The site on Cas2, a CRISPR-associated endoribonuclease from Cytophagales, poses a mixed chemical problem. Exposed leucine and alanine lie beside acidic and basic side chains and open stretches of backbone, so a binder has to cover nonpolar surface while satisfying the polar groups next to it. The binder here is a 94-residue helical minibinder. All structures and binding effects described are computed predictions, not measurements.

Target sequence: MLYLASYDIENDKLRLKVANSLLAAGLERLQRSVFVGTLDDGGQQRLLTEINRYLLDADPAGTQFMLMPLAEAYARKTDWLGHGPPDWTYHCHQALTLII

Starting binder sequence: SVQSYVDDLILSIDDVINFMKMMLAKDPGDKIAKKILKLAKQLKKAAKKPKLDLDEMADLVSKIGKNAAKKGGAFETVHHQVKRVFESLKKPLS

This is the structural model for those sequences.
């Protein structure tokens, strides 16, 4: 399933750990604190468990993490202004690969 | 502004550097991760120059991609991210 991940984390080391977990899960950064990509159910659960551990261990005042499921058809309709538009075809190709 | 594009590129390069460092912490003998790390550091240095050499930078992005393809998966995704941001930078400079 396609997901959008977003976070607001004040602690620099914690923020790097979260970004590294998202990258290791195969998500691509779209904005400073926004990632997108495809996760199967196992991958989604492992990612949430790992990030929750970081947040709890750090006693994270001023921290937020969101993982929102996206429907491909609606994601492709995203209005984007400025540089670095998302490559929804790339991300949707990853989802089809996981289904097989 | 051009500087905003460069800042986003540096962020995407730092993603590659930090990801390679994480991979090397798990497997210090990963020769592909070592090579991508060196290339990403060179690309970061090139991106910080006052006058950008887009041909040099394009060559470095391409070399990262060739090595990332040997690993697949998340390696290819971090390369795709860098390439996408780099291509966005080229448009206002061309």
């Amino acid at each position: 399933m396609l997901y959008l991940a977003s976070y607001d984390i004040e602690n620099d080391k914690l923020r790097l750990k979260v970004a590294n977990s998202l990258l290791a899960a195969g998500l691509e950064r779209l904005q400073r604190s926004v990632f997108v990509g495809t996760l199967d159910d196992g991958g989604q659960q492992r990612l949430l468990t790992e990030i929750n551990r970081y947040l709890l261990d750090a006693d994270p005042a001023g921290t937020q993490f969101m993982l929102m499921p996206l429907a491909e058809a609606y994601a492709r309709k995203t209005d984007w202004l400025g540089h670095g538009p998302p490559d929804w075809t790339y991300h949707c190709h990853q989802a089809l690969t996981l289904i097989i | 502004s051009v500087q905003s594009y460069v800042d986003d590129l540096i962020l995407s390069i730092d993603d590659v550097i930090n990801f390679m460092k994480m991979m090397l912490a798990k497997d210090p003998g990963d020769k592909i991760a070592k090579k991508i790390l060196k290339l990403a550091k060179q690309l970061k240095k090139a991106a910080k120059k006052p006058k950008l050499d887009l041909d040099e930078m394009a060559d470095l992005v391409s070399k990262i991609g060739k090595n990332a393809a040997k690993k697949g998966g998340a390696f290819e995704t971090v390369h795709h991210q860098v390439k996408r941001v780099f291509e966005s930078l080229k448009k206002p400079l061309s």

At the outset, binder helix 1 runs from the target's His83 past Arg29 to the helix bearing Leu16, Asn20, Leu23 and Ala24. Binder helix 4 lies along the target's Gly26, Glu28 and Arg29 and reaches Gly84, Asp87 and Tyr90. Each variant is compared with the parent, the best design up to that point.

With T77S and V85Y, both in helix 4, the modelled interface is essentially unchanged. Binder Thr77 packs against target Gly26 and Glu28 and hydrogen-bonds to Tyr90; serine gives up the Glu28 contact but adds bonds to the Gly26 backbone and Gln94. The new Tyr85, unlike valine, reaches the target, at His83 and the Leu30 backbone. These gains may be offset by binder His80 losing its bonds to target Glu28 and Asp87. The starting design remains the parent.

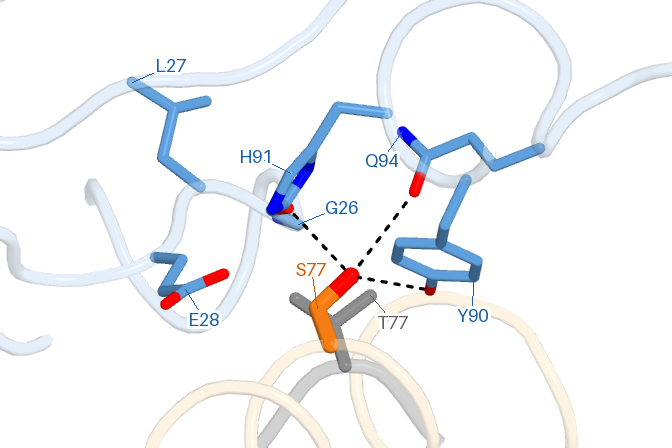
T77S beside target Gly26, Glu28, Tyr90 and Gln94, with the old side chain gray, the new one orange and target residues blue. Dashes in these pictures mark polar contacts in a single prediction; the text goes by what most predictions agree on, which may be fewer bonds.

E76Y and H80Y, also in helix 4, cause the modelled interface to deteriorate, and the variant cannot be placed reliably on the target. In the parent, binder Glu76 only grazes target Tyr90, whereas His80 hydrogen-bonds to Glu28 and Asp87. A larger ring may not fit between these carboxylates, although the two mutations are not separated.

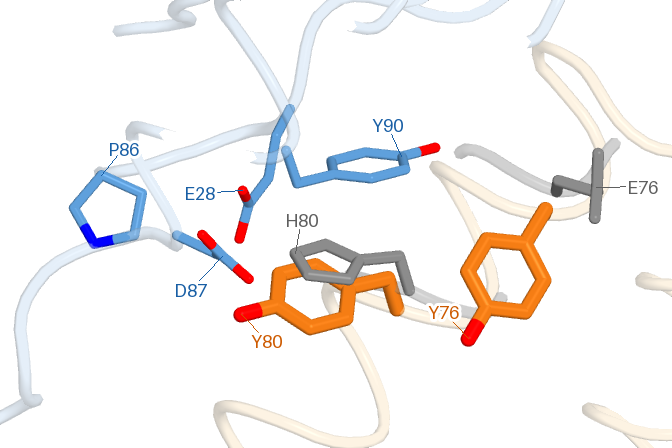
H80Y and E76Y with target Glu28, Asp87 and Tyr90.

G73L, in the loop before helix 4, makes the modelled interface deteriorate sharply, leaving no dependable binding mode. Binder Gly73 has no persistent target contact to lose. Glycine permits backbone angles that are unfavorable for leucine, so the cost may arise within the loop.

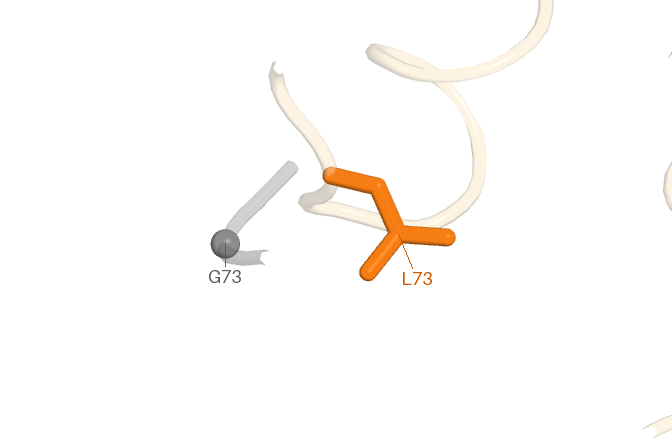
G73L superposed on the parent's pose, with no target residue near enough to draw.

Under R84L the modelled interface deteriorates, and the binder's position becomes uncertain. Arg84, in helix 4, forms a salt bridge with target Glu28 and hydrogen-bonds to the backbone of Arg29 and Gly84. Leucine has neither charge nor side-chain donors, which probably leaves this polar patch unsatisfied.

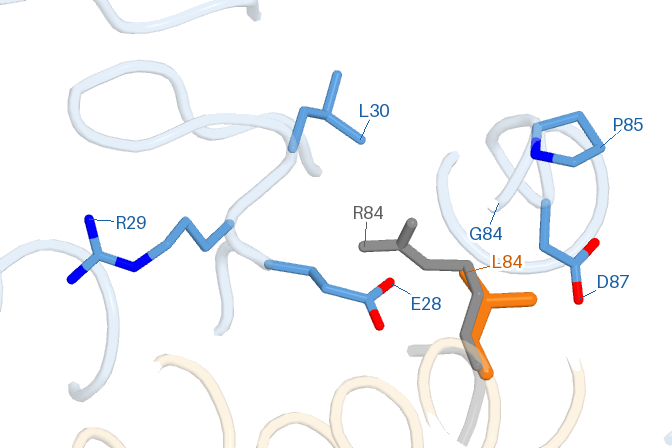
R84L among target Glu28, Arg29, Gly84 and Asp87.

Y5W, in helix 1, also leads the modelled interface to deteriorate. Binder Tyr5 rests on target His83, and tryptophan keeps that contact while extending to Gly82. Binder Thr77 gains a bond to the target's Gly26 backbone, but His80 loses its bond to Asp87, suggesting that the larger ring subtly disturbs the fit elsewhere.

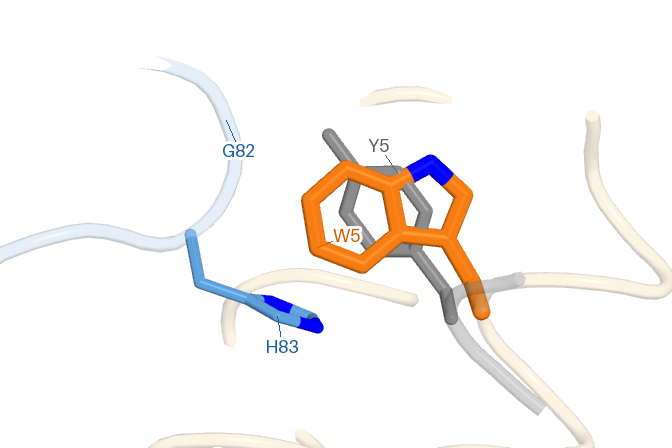
Y5W next to target Gly82 and His83.

Combining L11D, M22S and H80F, the modelled interface deteriorates severely, with no reliable pose. In helix 1, Leu11 packs against target Arg29 and Arg32, and Met22 against Asn20; both replacements are shorter and more polar. Phenylalanine cannot make the hydrogen bonds of binder His80. Any of these losses could contribute.

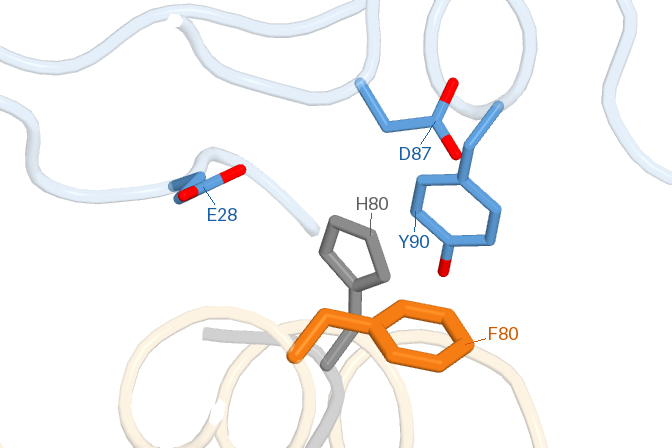
H80F with target Glu28, Asp87 and Tyr90.

With E76K, T77S and V78L in helix 4, the modelled interface improves. Binder Lys76 packs against target Leu98, where glutamate only brushed Tyr90, and Ser77 retains the contacts with Gly26 and Tyr90. Leu78 packs onto target Leu23, which valine scarcely reached, and binder Phe19 now joins it there. Better coverage of nonpolar surface is a plausible cause, though no single mutation can be credited. This variant becomes the parent.

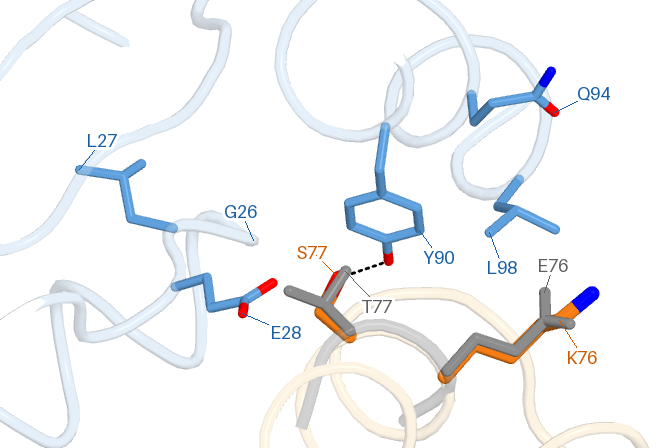
T77S and E76K near target Gly26, Glu28, Tyr90 and Leu98.

L9F in helix 1 and D59S in helix 3 together improve the modelled interface again. Neither position has a steady target contact before or after, so the contacts do not explain the gain; an effect on the binder's own fold is possible. Both mutations are carried forward.

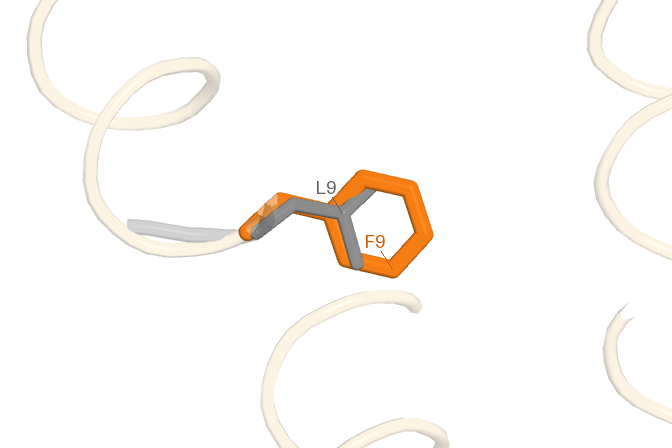
L9F, with no target residue near enough to draw.

When G73L is made on this parent, the modelled interface deteriorates steeply and the pose is again unreliable. Binder Gly73 only grazes target Thr97, so loop geometry remains a likelier explanation than a lost contact.

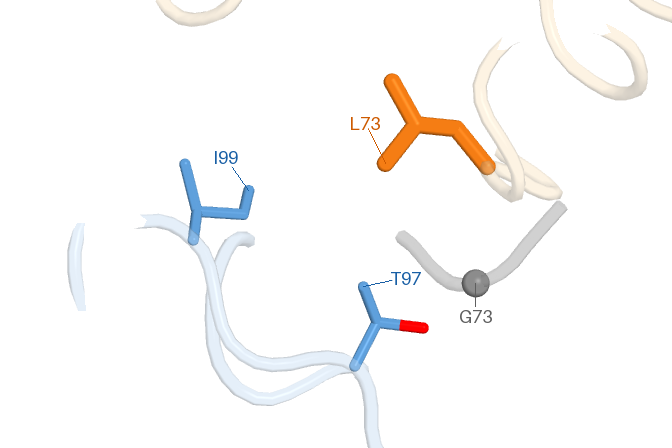
G73L superposed on the parent's pose, near target Thr97 and Ile99.

H80K and R84P make the modelled interface deteriorate drastically, and no trustworthy placement emerges. Lysine could in principle pair with target Glu28 and Asp87, but it lacks the ring that binder His80 packs against Tyr90. Proline removes the salt bridge and backbone bonds of binder Arg84 and is likely to distort helix 4.

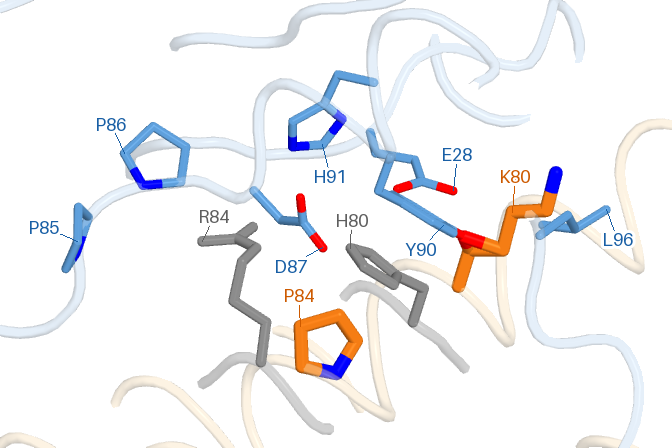
H80K and R84P with target Glu28, Pro85, Asp87 and Tyr90.

For V85Y alone, the modelled interface deteriorates. Binder Val85 makes no lasting contact, while tyrosine hydrogen-bonds to the backbone of target Arg29 and Leu30 and packs on His83. Packing against target Glu28 passes from binder His80 to Arg84. As in the earlier variant with Tyr85, the new contacts bring no net benefit, perhaps because they unsettle His80.

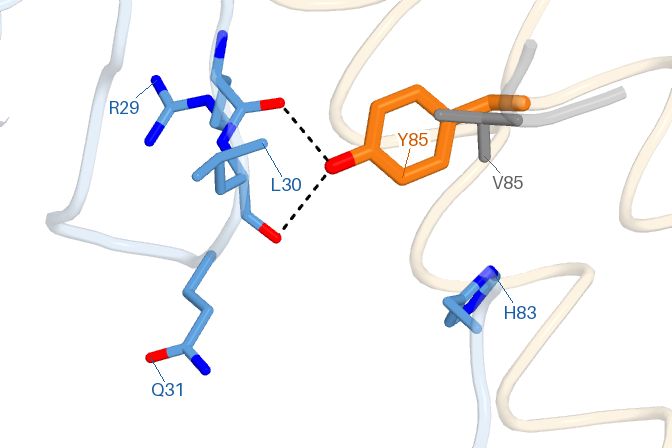
V85Y beside target Arg29, Leu30 and His83.

The pair D15N and S77G causes the modelled interface to deteriorate greatly, with the binding mode left undefined. Asp15, in helix 1, packs on target Leu23 and forms a salt bridge with Arg29, which neutral asparagine cannot do. Glycine removes the hydroxyl of binder Ser77, a likely partner for target Tyr90, and also tends to weaken helices.

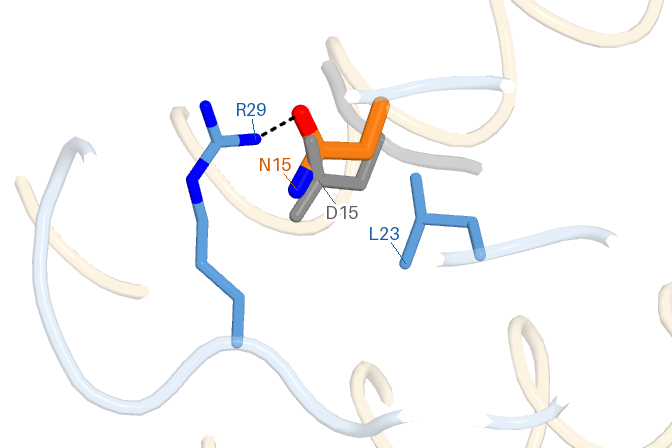
D15N with target Leu23 and Arg29.

With D15G and A74G, the modelled interface likewise deteriorates sharply and lacks a credible pose. The salt bridge to target Arg29 is again impossible, and binder Ala74 loses the methyl group that rests on target Ala24. Both variants at position 15 suggest that its charge matters, but each includes a second mutation.

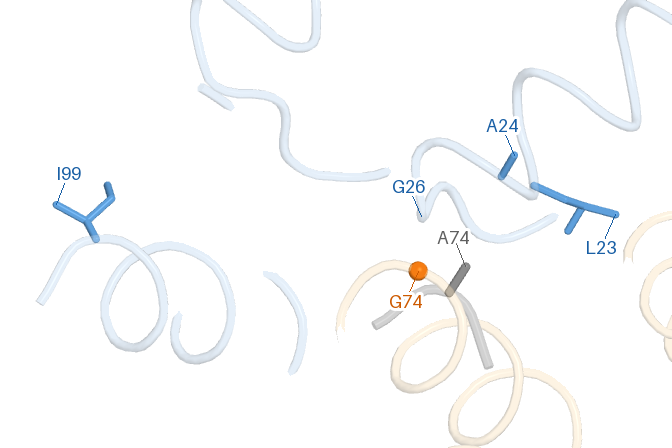
A74G near target Leu23, Ala24 and Gly26.

F75Y, in helix 4, improves the modelled interface. Neither ring contacts the target steadily, but binder Ser77 gains a hydrogen bond to the backbone of target Gly26. The added hydroxyl may therefore act indirectly, by adjusting how the start of the helix sits. This variant is the new parent.

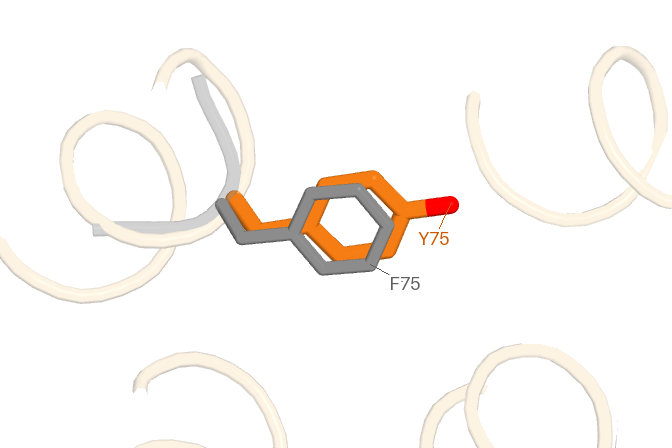
F75Y, with no target residue near enough to draw.

When G73L accompanies V85Y, the modelled interface deteriorates heavily. Binder Leu73 now packs on target Gly26 and Gln94, and Tyr85 reaches Arg29, Leu30 and His83, all new contacts for these positions. However, binder His80 lets go of target Glu28, and Asn18 of Leu16. The added bulk seems to cost established contacts, a loss that a new salt bridge from binder Asp8 to target Arg32 does not redeem.

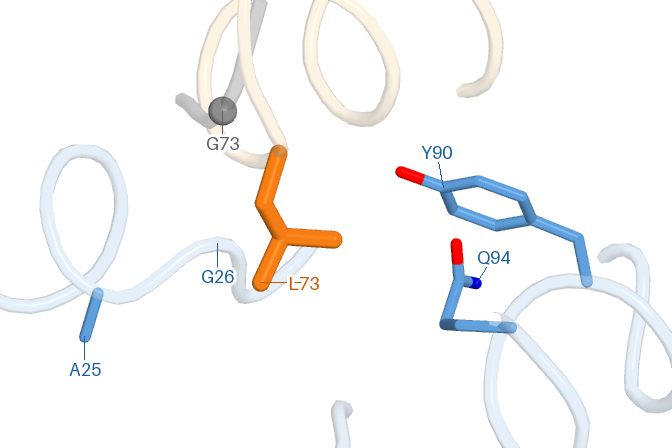
G73L beside target Gly26, Tyr90 and Gln94.

S12G with G73L and V85Y also makes the modelled interface deteriorate greatly. Position 12, in helix 1, stays clear of the target, while binder Leu73 and Tyr85 make much the same contacts as before. Binder His80 again loses its bond to target Glu28, and Asn18 and Met22 leave Leu16 and Asn20, suggesting that this end of helix 1 is displaced.

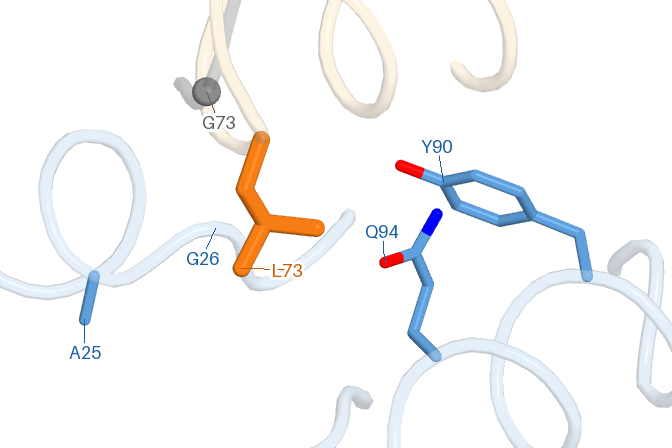
G73L with target Ala25, Gly26, Tyr90 and Gln94.

K21E, M22A and G73L together leave the modelled interface about level with the parent, which is retained. Binder position 21 touches the target in neither form, Ala22 only skims the Asn20 that methionine packed against, and Leu73 packs on target Gly26, Gln94 and Leu98. Leucine at 73 can thus be accommodated. The helix 1 mutations may relieve strain that it otherwise creates, but the contacts do not establish how.

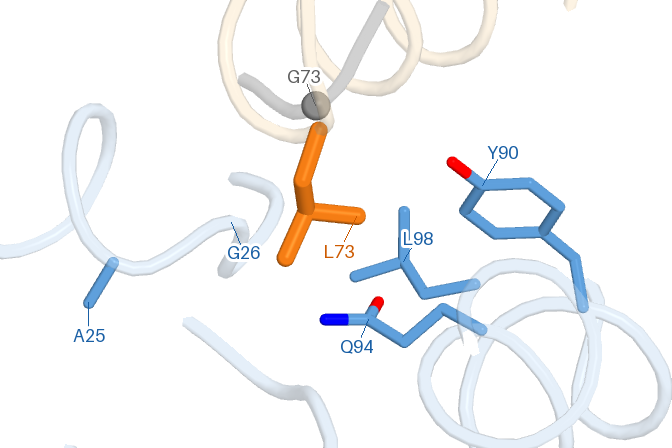
G73L near target Gly26, Gln94 and Leu98.

With K51E, G73L and V85Y, the modelled interface deteriorates severely and the binder shifts on the target. Binder position 51, in a loop, makes no steady contact as either residue. Leu73 packs only on target Gly26, and Tyr85 bonds to the Arg29 and Leu30 backbone. The shift is consistent with these bulky residues fitting the parent's pose poorly.

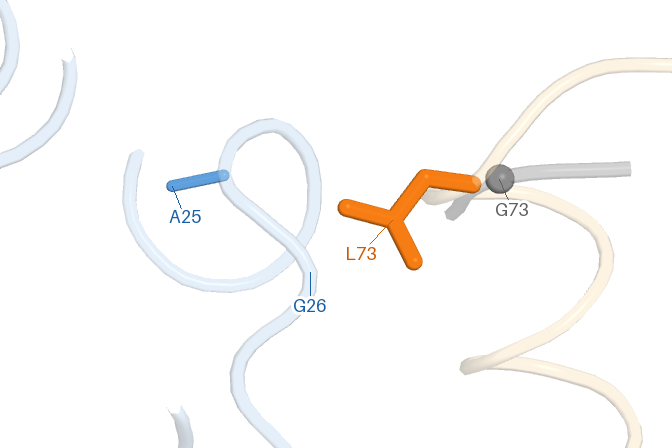
G73L next to target Ala25 and Gly26.

The best design overall carries L9F, D59S, F75Y, E76K, T77S and V78L. Its modelled interface is confidently predicted and greatly improved over the start.

Final binder sequence: SVQSYVDDFILSIDDVINFMKMMLAKDPGDKIAKKILKLAKQLKKAAKKPKLDLDEMASLVSKIGKNAAKKGGAYKSLHHQVKRVFESLKKPLS

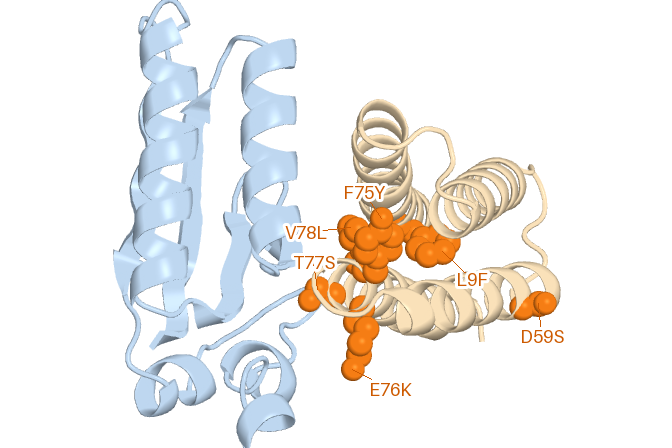
The final complex, with the target pale blue, the binder pale orange and side chains that differ from the start as orange spheres.

For this target, the predictions favor a binder that pairs precise polar contacts with modest hydrophobic packing. On helix 4, they favor arginine at 84 for target Glu28 and the nearby backbone, histidine at 80 for Glu28 and Asp87, and a small hydroxyl side chain at 77 for Gly26 and Tyr90. On helix 1, they favor an acid at 15 opposite target Arg29 and tyrosine over tryptophan at 5 against His83. Binder Phe19, Ala74 and Leu78 cover target Leu23 and Ala24. Of these preferences, only those at 5 and 84 rest on single mutations. Positions off the interface, such as Tyr75, can also help. The predictions disfavor removing the charged partners, placing glycine or proline at helical contact positions, adding tyrosine at 85 and, in most backgrounds, replacing binder Gly73 with leucine. Extra contacts bring little when they disturb the polar network around target Glu28.